The target is a serine hydrolase family protein from Betaproteobacteria.

Target sequence: MNGLADPVLVVPGLNGSGPTHWQSWIEALIGAQRVEQDDWTRPDIDLWSARVEQAILAQTRAVWLVAHSFGCLASVVAASRQAGRIAGALLVAPASPDKFGITARIPDTPLPFPAVLAASRNDPWMKFMSAAHWAERWDARLVDLGEAGHVNTESGHGPWPAGLELFRQLQASAPVMTGSLQA

Starting binder sequence: DDDDIDFTPEEINNGIDFFIRMAKSDDGELARQIMKILEDFLEENPDPDDIKARRKLLKKFLKLAQ

Predicted starting complex, target first:
Amino acid sequence: MNGLADPVLVVPGLNGSGPTHWQSWIEALIGAQRVEQDDWTRPDIDLWSARVEQAILAQTRAVWLVAHSFGCLASVVAASRQAGRIAGALLVAPASPDKFGITARIPDTPLPFPAVLAASRNDPWMKFMSAAHWAERWDARLVDLGEAGHVNTESGHGPWPAGLELFRQLQASAPVMTGSLQA
Amino acid sequence: DDDDIDFTPEEINNGIDFFIRMAKSDDGELARQIMKILEDFLEENPDPDDIKARRKLLKKFLKLAQ
Repeated sequence: MNGLADPVLVVPGLNGSGPTHWQSWIEALIGAQRVEQDDWTRPDIDLWSARVEQAILAQTRAVWLVAHSFGCLASVVAASRQAGRIAGALLVAPASPDKFGITARIPDTPLPFPAVLAASRNDPWMKFMSAAHWAERWDARLVDLGEAGHVNTESGHGPWPAGLELFRQLQASAPVMTGSLQA
Repeated sequence: DDDDIDFTPEEINNGIDFFIRMAKSDDGELARQIMKILEDFLEENPDPDDIKARRKLLKKFLKLAQ
């Protein structure tokens, strides 16, 4: 019947996501697809969002985005250009656009798809109140992860069942994407 | 048990494979603990492909990683 799952794109941040990172665990566990970047050490919002957008457009069905850190910023930029192709987004520990001088480049309006922003209280890349501000601007559901560091391997976030549960809750609460019309 | 994420058989097997690969690629304390849990599982379970037994194995791995 309607048994095929919509594609899931994993969008890593600066330095990529190593083989034991929670995004690598989700990729392996549920068969998600990783968005590749040319240079994981050079956070360029134009280049990175273009790669995310290309990955979205390569799919014939609406996609789920599972993003981390700078990858959250790239995902929001790309998804805002392709909003009709996005089933929903899980945005984990976004990096502050101020740290990259790109705040004016980031959409600050409601996302037209379901979104969860999962934020850490002691994230060195974005203060929790800044994450709350962006969640409000994007109309994303804010989830408080407590003192989870930057939610990476160094903070103990390899296999991460709580993160998968957040993603499953997002999927369950999102409207079913049906049909598309061509001009 | 009752408040756990419900994994499919495919997800159970993929999850176990991930932990085993992680343990093989590293020589730290977590890797040693994973291998110990796996060794005990193989010793205690006559049918290591039984999905109920593998579900319990995955849950032990996940608790170790938390």

All structures and binding outcomes here come from computed predictions, not measurements.

## Mutant 1: N14L and F19Y

With N14L and F19Y, binding to the target probably deteriorates sharply. In the starting design, the binder's helix 1 residue Asn14 lies against target Leu29 and hydrogen-bonds to its backbone, while Phe19 rests on target Pro159. The mutant cannot be placed reliably on the target. Leucine cannot make that side-chain bond and tyrosine adds a hydroxyl at a nonpolar contact, so either mutation could be responsible. The starting design remains the current lead.

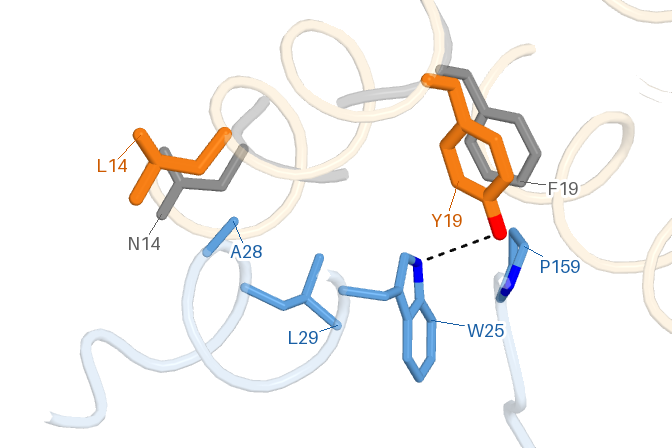
N14L and F19Y near target Trp25, Ala28, Leu29 and Pro159, with old side chains in gray, new ones in orange and target residues in blue. In every panel, a dashed line is a polar contact in that particular model; the text counts only contacts that most of the models share.

## Mutant 2: E11R and L62F

With E11R and L62F, engagement with the target likely remains steady, though in a different pose. Binder Glu11 originally touches target Leu29 and Ile30 and forms a salt bridge with Arg168, while Leu62 in helix 3 meets target Trp25 and Pro161. Now Arg11 pairs with target Asp39 and hydrogen-bonds to the backbone of Asp38, and Phe62 meets target Leu14, Asn15 and Thr41. The tie therefore says little about how either mutation suits the original site, and neither is kept.

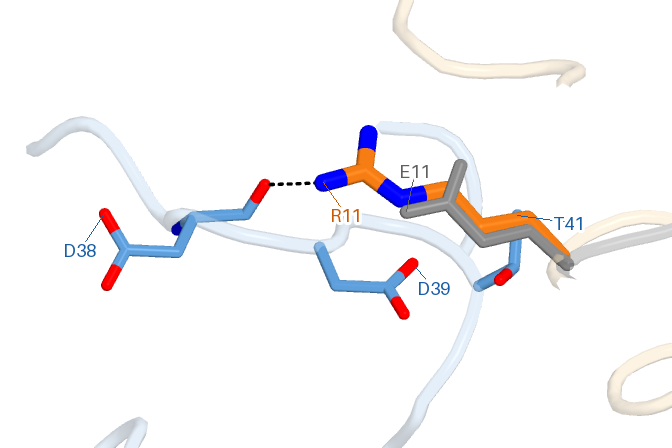
E11R near target Asp38, Asp39 and Thr41, with the old binder laid onto the new pose.

## Mutant 3: E11P, N14F and L62I

Given E11P, N14F and L62I, affinity for the target will probably decrease steeply. No dependable pose emerges. Proline removes binder Glu11's charge and may distort helix 1, phenylalanine lacks Asn14's hydrogen-bonding amide, and isoleucine reshapes the contact with target Trp25 and Pro161. Their effects cannot be separated, and all are dropped.

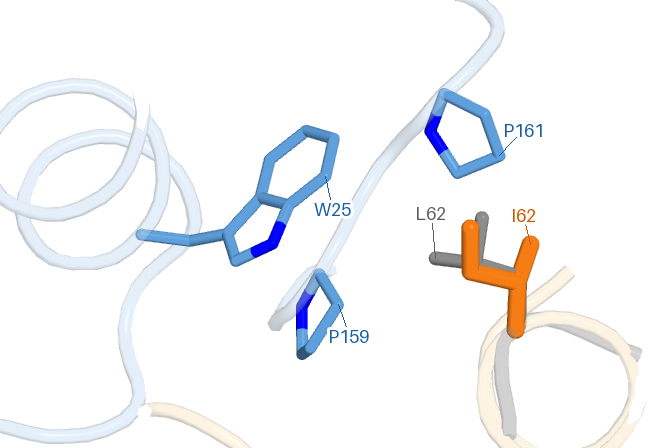
L62I near target Trp25, Pro159 and Pro161, with the mutant laid onto the earlier pose.

## Mutant 4: I5L, F7Y and E11G

The I5L, F7Y and E11G mutant shows poorer predicted binding. In the current lead's opening loop, Ile5 contacts target Pro161, Leu164 and Glu165, and Phe7 contacts target Leu29 and Leu164. The mutant's placement is uncertain. Altered nonpolar contacts may contribute, as may glycine, which gives up the Arg168 salt bridge and tends to loosen helices. The current lead stands.

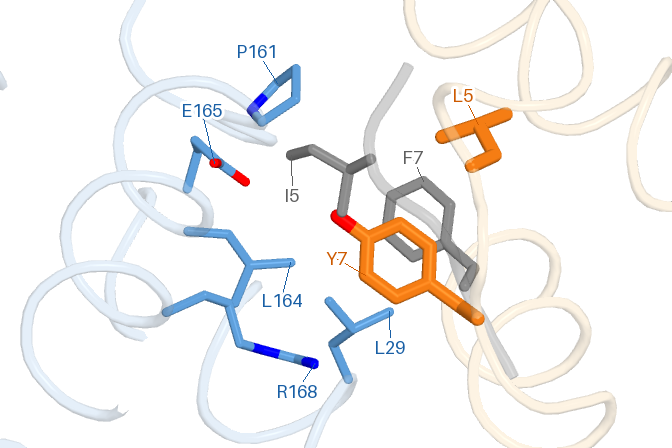
F7Y and I5L near target Leu29, Pro161, Leu164, Glu165 and Arg168, with the mutant laid onto the earlier pose.

## Mutant 5: F18W

It would seem that F18W leaves predicted affinity higher. Binder Phe18, in helix 1, sits against target Ser24, Trp25, Ala28 and Pro159, and tryptophan keeps all but Ser24. Elsewhere, binder Asp6 gains a backbone hydrogen bond to target Arg168, while binder Met22 loses touch with target Thr20 and Pro159. The broader ring plausibly covers this largely nonpolar patch better, although the new bond may also help. This mutant becomes the current lead.

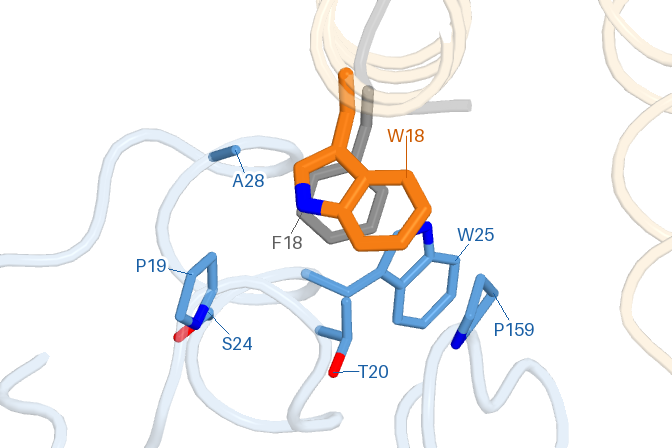
F18W among target Pro19, Thr20, Ser24, Trp25, Ala28 and Pro159.

## Mutant 6: F19Y

The predicted effect of F19Y on binding, judged against the current lead, is a large reduction. Binder Tyr19 still rests on target Pro159, but the bond between binder Asp6 and target Arg168 disappears. The contacts do not fully explain so large a drop; perhaps the hydroxyl is poorly accommodated and shifts the binder. This mutation alone may have been enough to undermine mutant 1. Phe19 stays.

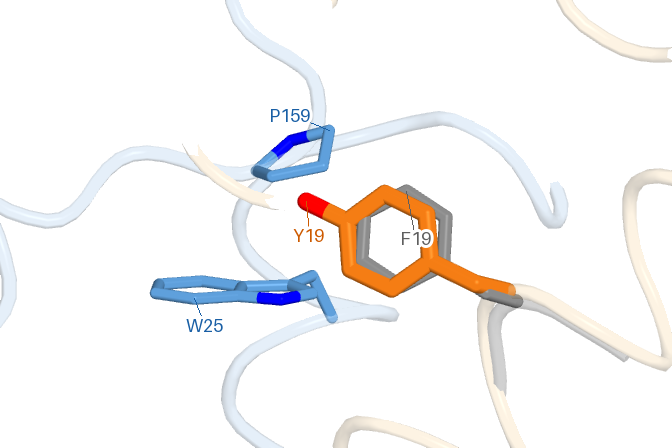
F19Y beside target Trp25 and Pro159.

## Mutant 7: D4L, I5M and G15W

With D4L, I5M and G15W, binding probably deteriorates greatly. In the current lead, Asp4 has no lasting target contact, Ile5 meets target Pro161 and Glu165, and Gly15 in helix 1 just grazes target Leu29. The prediction finds no trustworthy pose for the mutant. Tryptophan may be too bulky where glycine lets the helix approach closely, but it is not tested alone. None is carried forward.

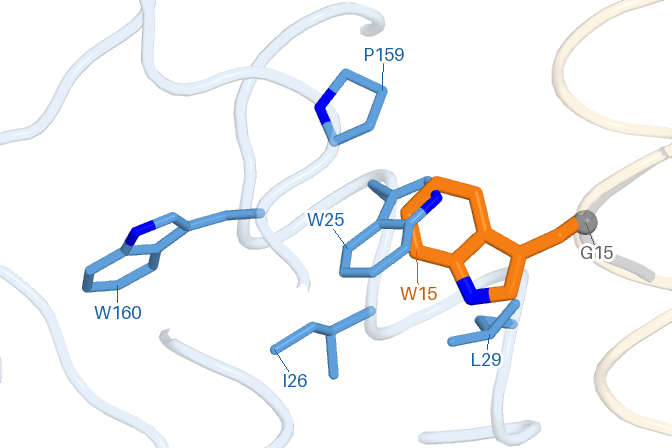
G15W near target Trp25, Ile26, Leu29, Pro159 and Trp160, with the mutant laid onto the earlier pose.

## Mutant 8: D6Q

The D6Q mutant's engagement with the target likely remains steady. The backbone hydrogen bond from binder Asp6 to target Arg168 gives way to a marginal contact from Gln6. This suggests that neither the bond nor a negative charge at this loop position is essential. The current lead is unchanged.

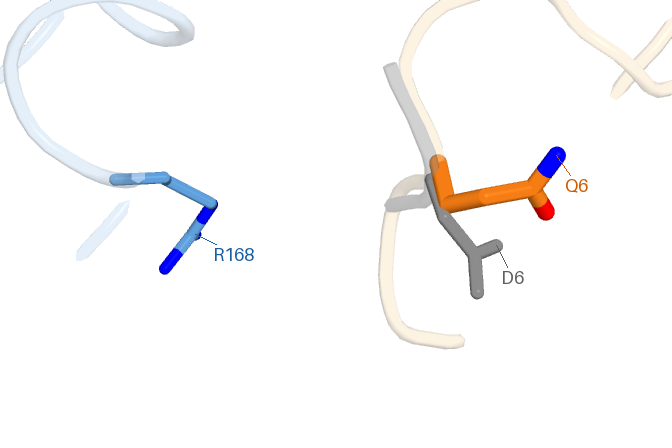
D6Q beside target Arg168.

## Mutant 9: D4E and E11P

Given D4E and E11P, affinity will probably fall a long way. The pose changes, and binder Pro11 keeps none of Glu11's contacts with target Leu29, Ile30 and Arg168. Binder position 4 stays clear of the target with either acid. Proline is the likelier cause, since it removes a salt bridge and can disturb the helix, but the pair leaves this unproven. Both are discarded.

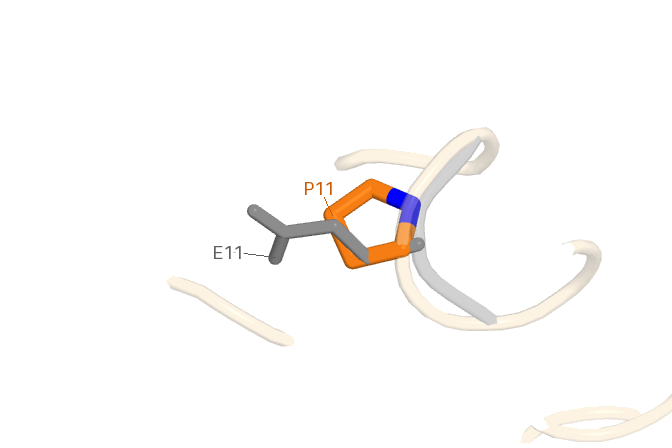
E11P, with the old binder laid onto the new pose and no target residue close enough to draw.

## Mutant 10: D6E, I16V and P46D

The D6E, I16V and P46D mutant shows better predicted binding. Binder Glu6 keeps the backbone hydrogen bond to target Arg168. Binder positions 16, in helix 1, and 46, in a loop, make no persistent target contact before or after. The contacts do not explain the gain, and no single mutation can be credited. All three enter the current lead.

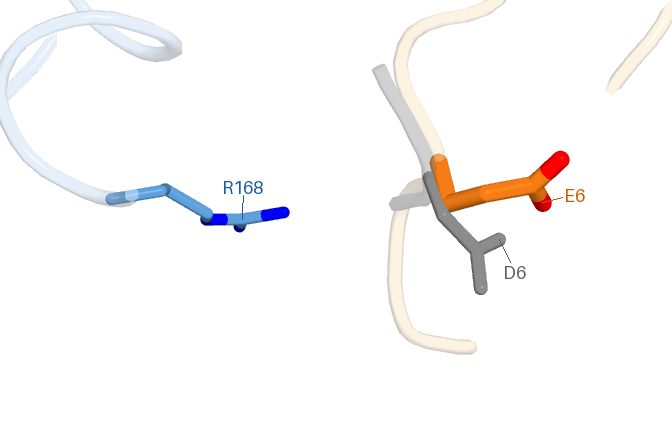
D6E beside target Arg168.

## Mutant 11: M22V and L64A

It would seem that M22V and L64A leave predicted affinity higher. In the current lead, Met22 in helix 1 reaches target Pro19 and Thr20; the shorter Val22 touches only Thr20. Binder position 64, in helix 3, stays off the interface. A compact side chain may fit more easily beside this target loop, but L64A could also contribute. Both join the current lead.

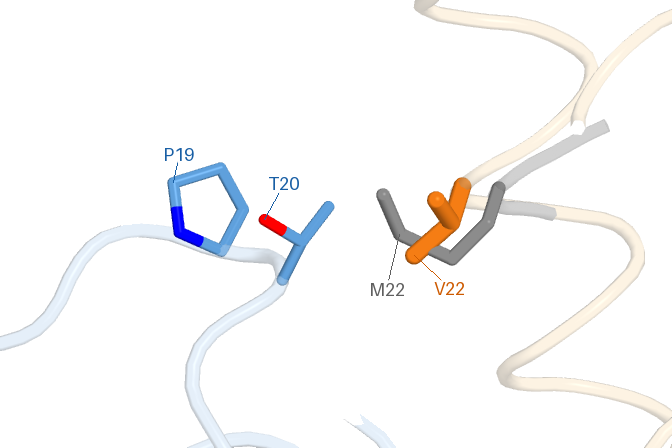
M22V beside target Pro19 and Thr20.

## Mutant 12: E10I and Q66E

The predicted effect of E10I and Q66E on binding is neutral. Neither binder position 10, in helix 1, nor the terminal position 66 holds a stable target contact in either design, which may be why the charge changes are tolerated. Neither is adopted.

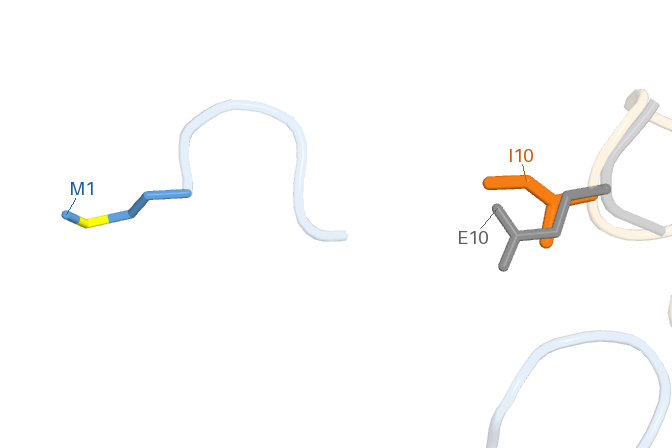
E10I near target Met1.

## Mutant 13: I5S

With I5S, binding probably deteriorates. The current lead's Ile5 lies against target Pro161 and Leu164, whereas Ser5 has no consistent contact. Small, polar serine is presumably unable to cover these nonpolar side chains. Ile5 is retained.

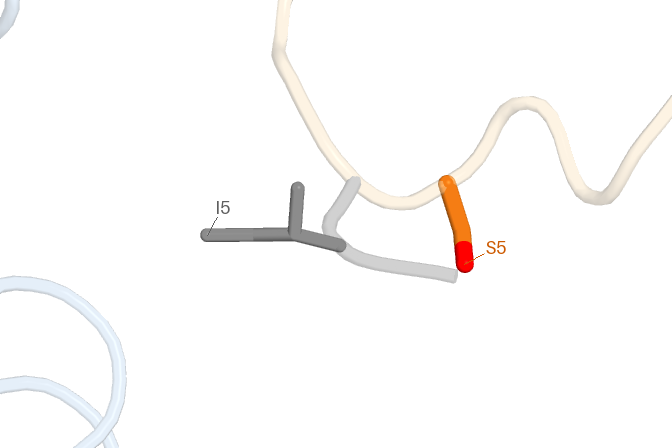
I5S, with the old binder laid onto the new pose and no target residue close enough to draw.

## Mutant 14: D2V

The D2V mutant's engagement with the target likely intensifies. Binder Asp2, in the opening loop, has no regular target contact, and Val2 only brushes target Pro161. Binder Ile5 trades target Leu164 for Glu165, and binder Gln66 gains contact with Pro161. Replacing an acid with a nonpolar residue may help both ends of the binder settle near this target helix. The mutant becomes the current lead.

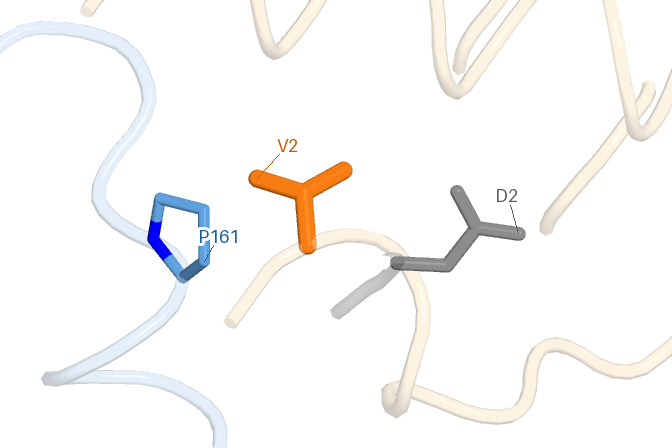
D2V near target Pro161, with the old binder laid onto the new pose.

## Mutant 15: E11R

Given E11R, affinity will probably decrease drastically. Binder Glu11 touches target Leu29 and Ile30 and pairs with Arg168, while the Arg11 mutant has no credible pose. Arginine would replace that attraction with repulsion. This fits mutant 2, where Arg11 appears without a predicted loss only in a different pose, beside an acidic target residue. Glu11 stays.

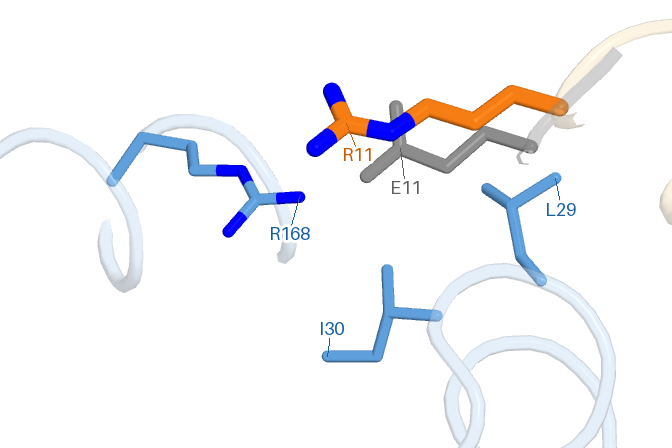
E11R near target Leu29, Ile30 and Arg168.

## What the predictions favor

The best design is mutant 14, which carries D2V, D6E, I16V, F18W, M22V, P46D and L64A. It has a confidently modelled interface and is predicted to bind far better than the start.

Final binder sequence: DVDDIEFTPEEINNGVDWFIRVAKSDDGELARQIMKILEDFLEENDDPDDIKARRKLLKKFLKAAQ

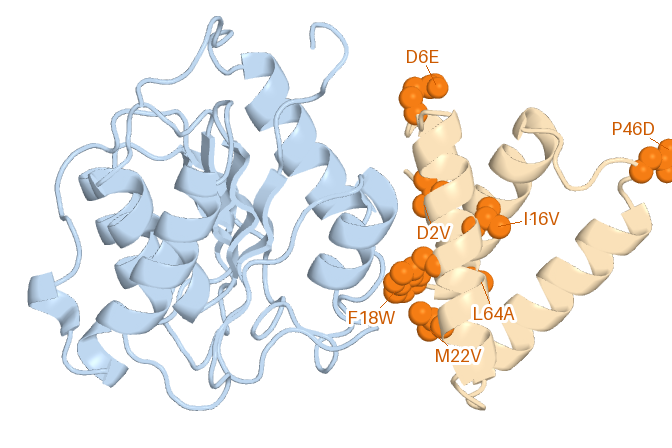
The whole final complex, with the target in pale blue, the binder in pale orange and side chains that differ from the start as orange spheres.

The predictions favor a largely nonpolar binder face with a few polar anchors. Helix 1 carries much of it, with a broad tryptophan at 18 against target Thr20, Trp25, Ala28 and Pro159, phenylalanine at 19 on Pro159, and glutamate at 11 opposite Arg168. Binder Asn14 hydrogen-bonds to the target backbone at Ala28 and Leu29, and Val22 meets target Thr20, though neither position is tested alone.

In the opening loop, the predictions favor nonpolar residues at 2 and 5 near target Pro161, while position 6 tolerates an acid or glutamine. Binder Phe7 on target Leu29, Leu62 on Trp25, Ala65 on Pro159 and Gln66 on Pro161 complete the interface.

The clearest things to avoid at this site are arginine at binder position 11, tyrosine at 19 and serine at 5. Proline or glycine at 11, large nonpolar residues at 14 and tryptophan at 15 are also suspect, but they appear only in combinations predicted to weaken binding.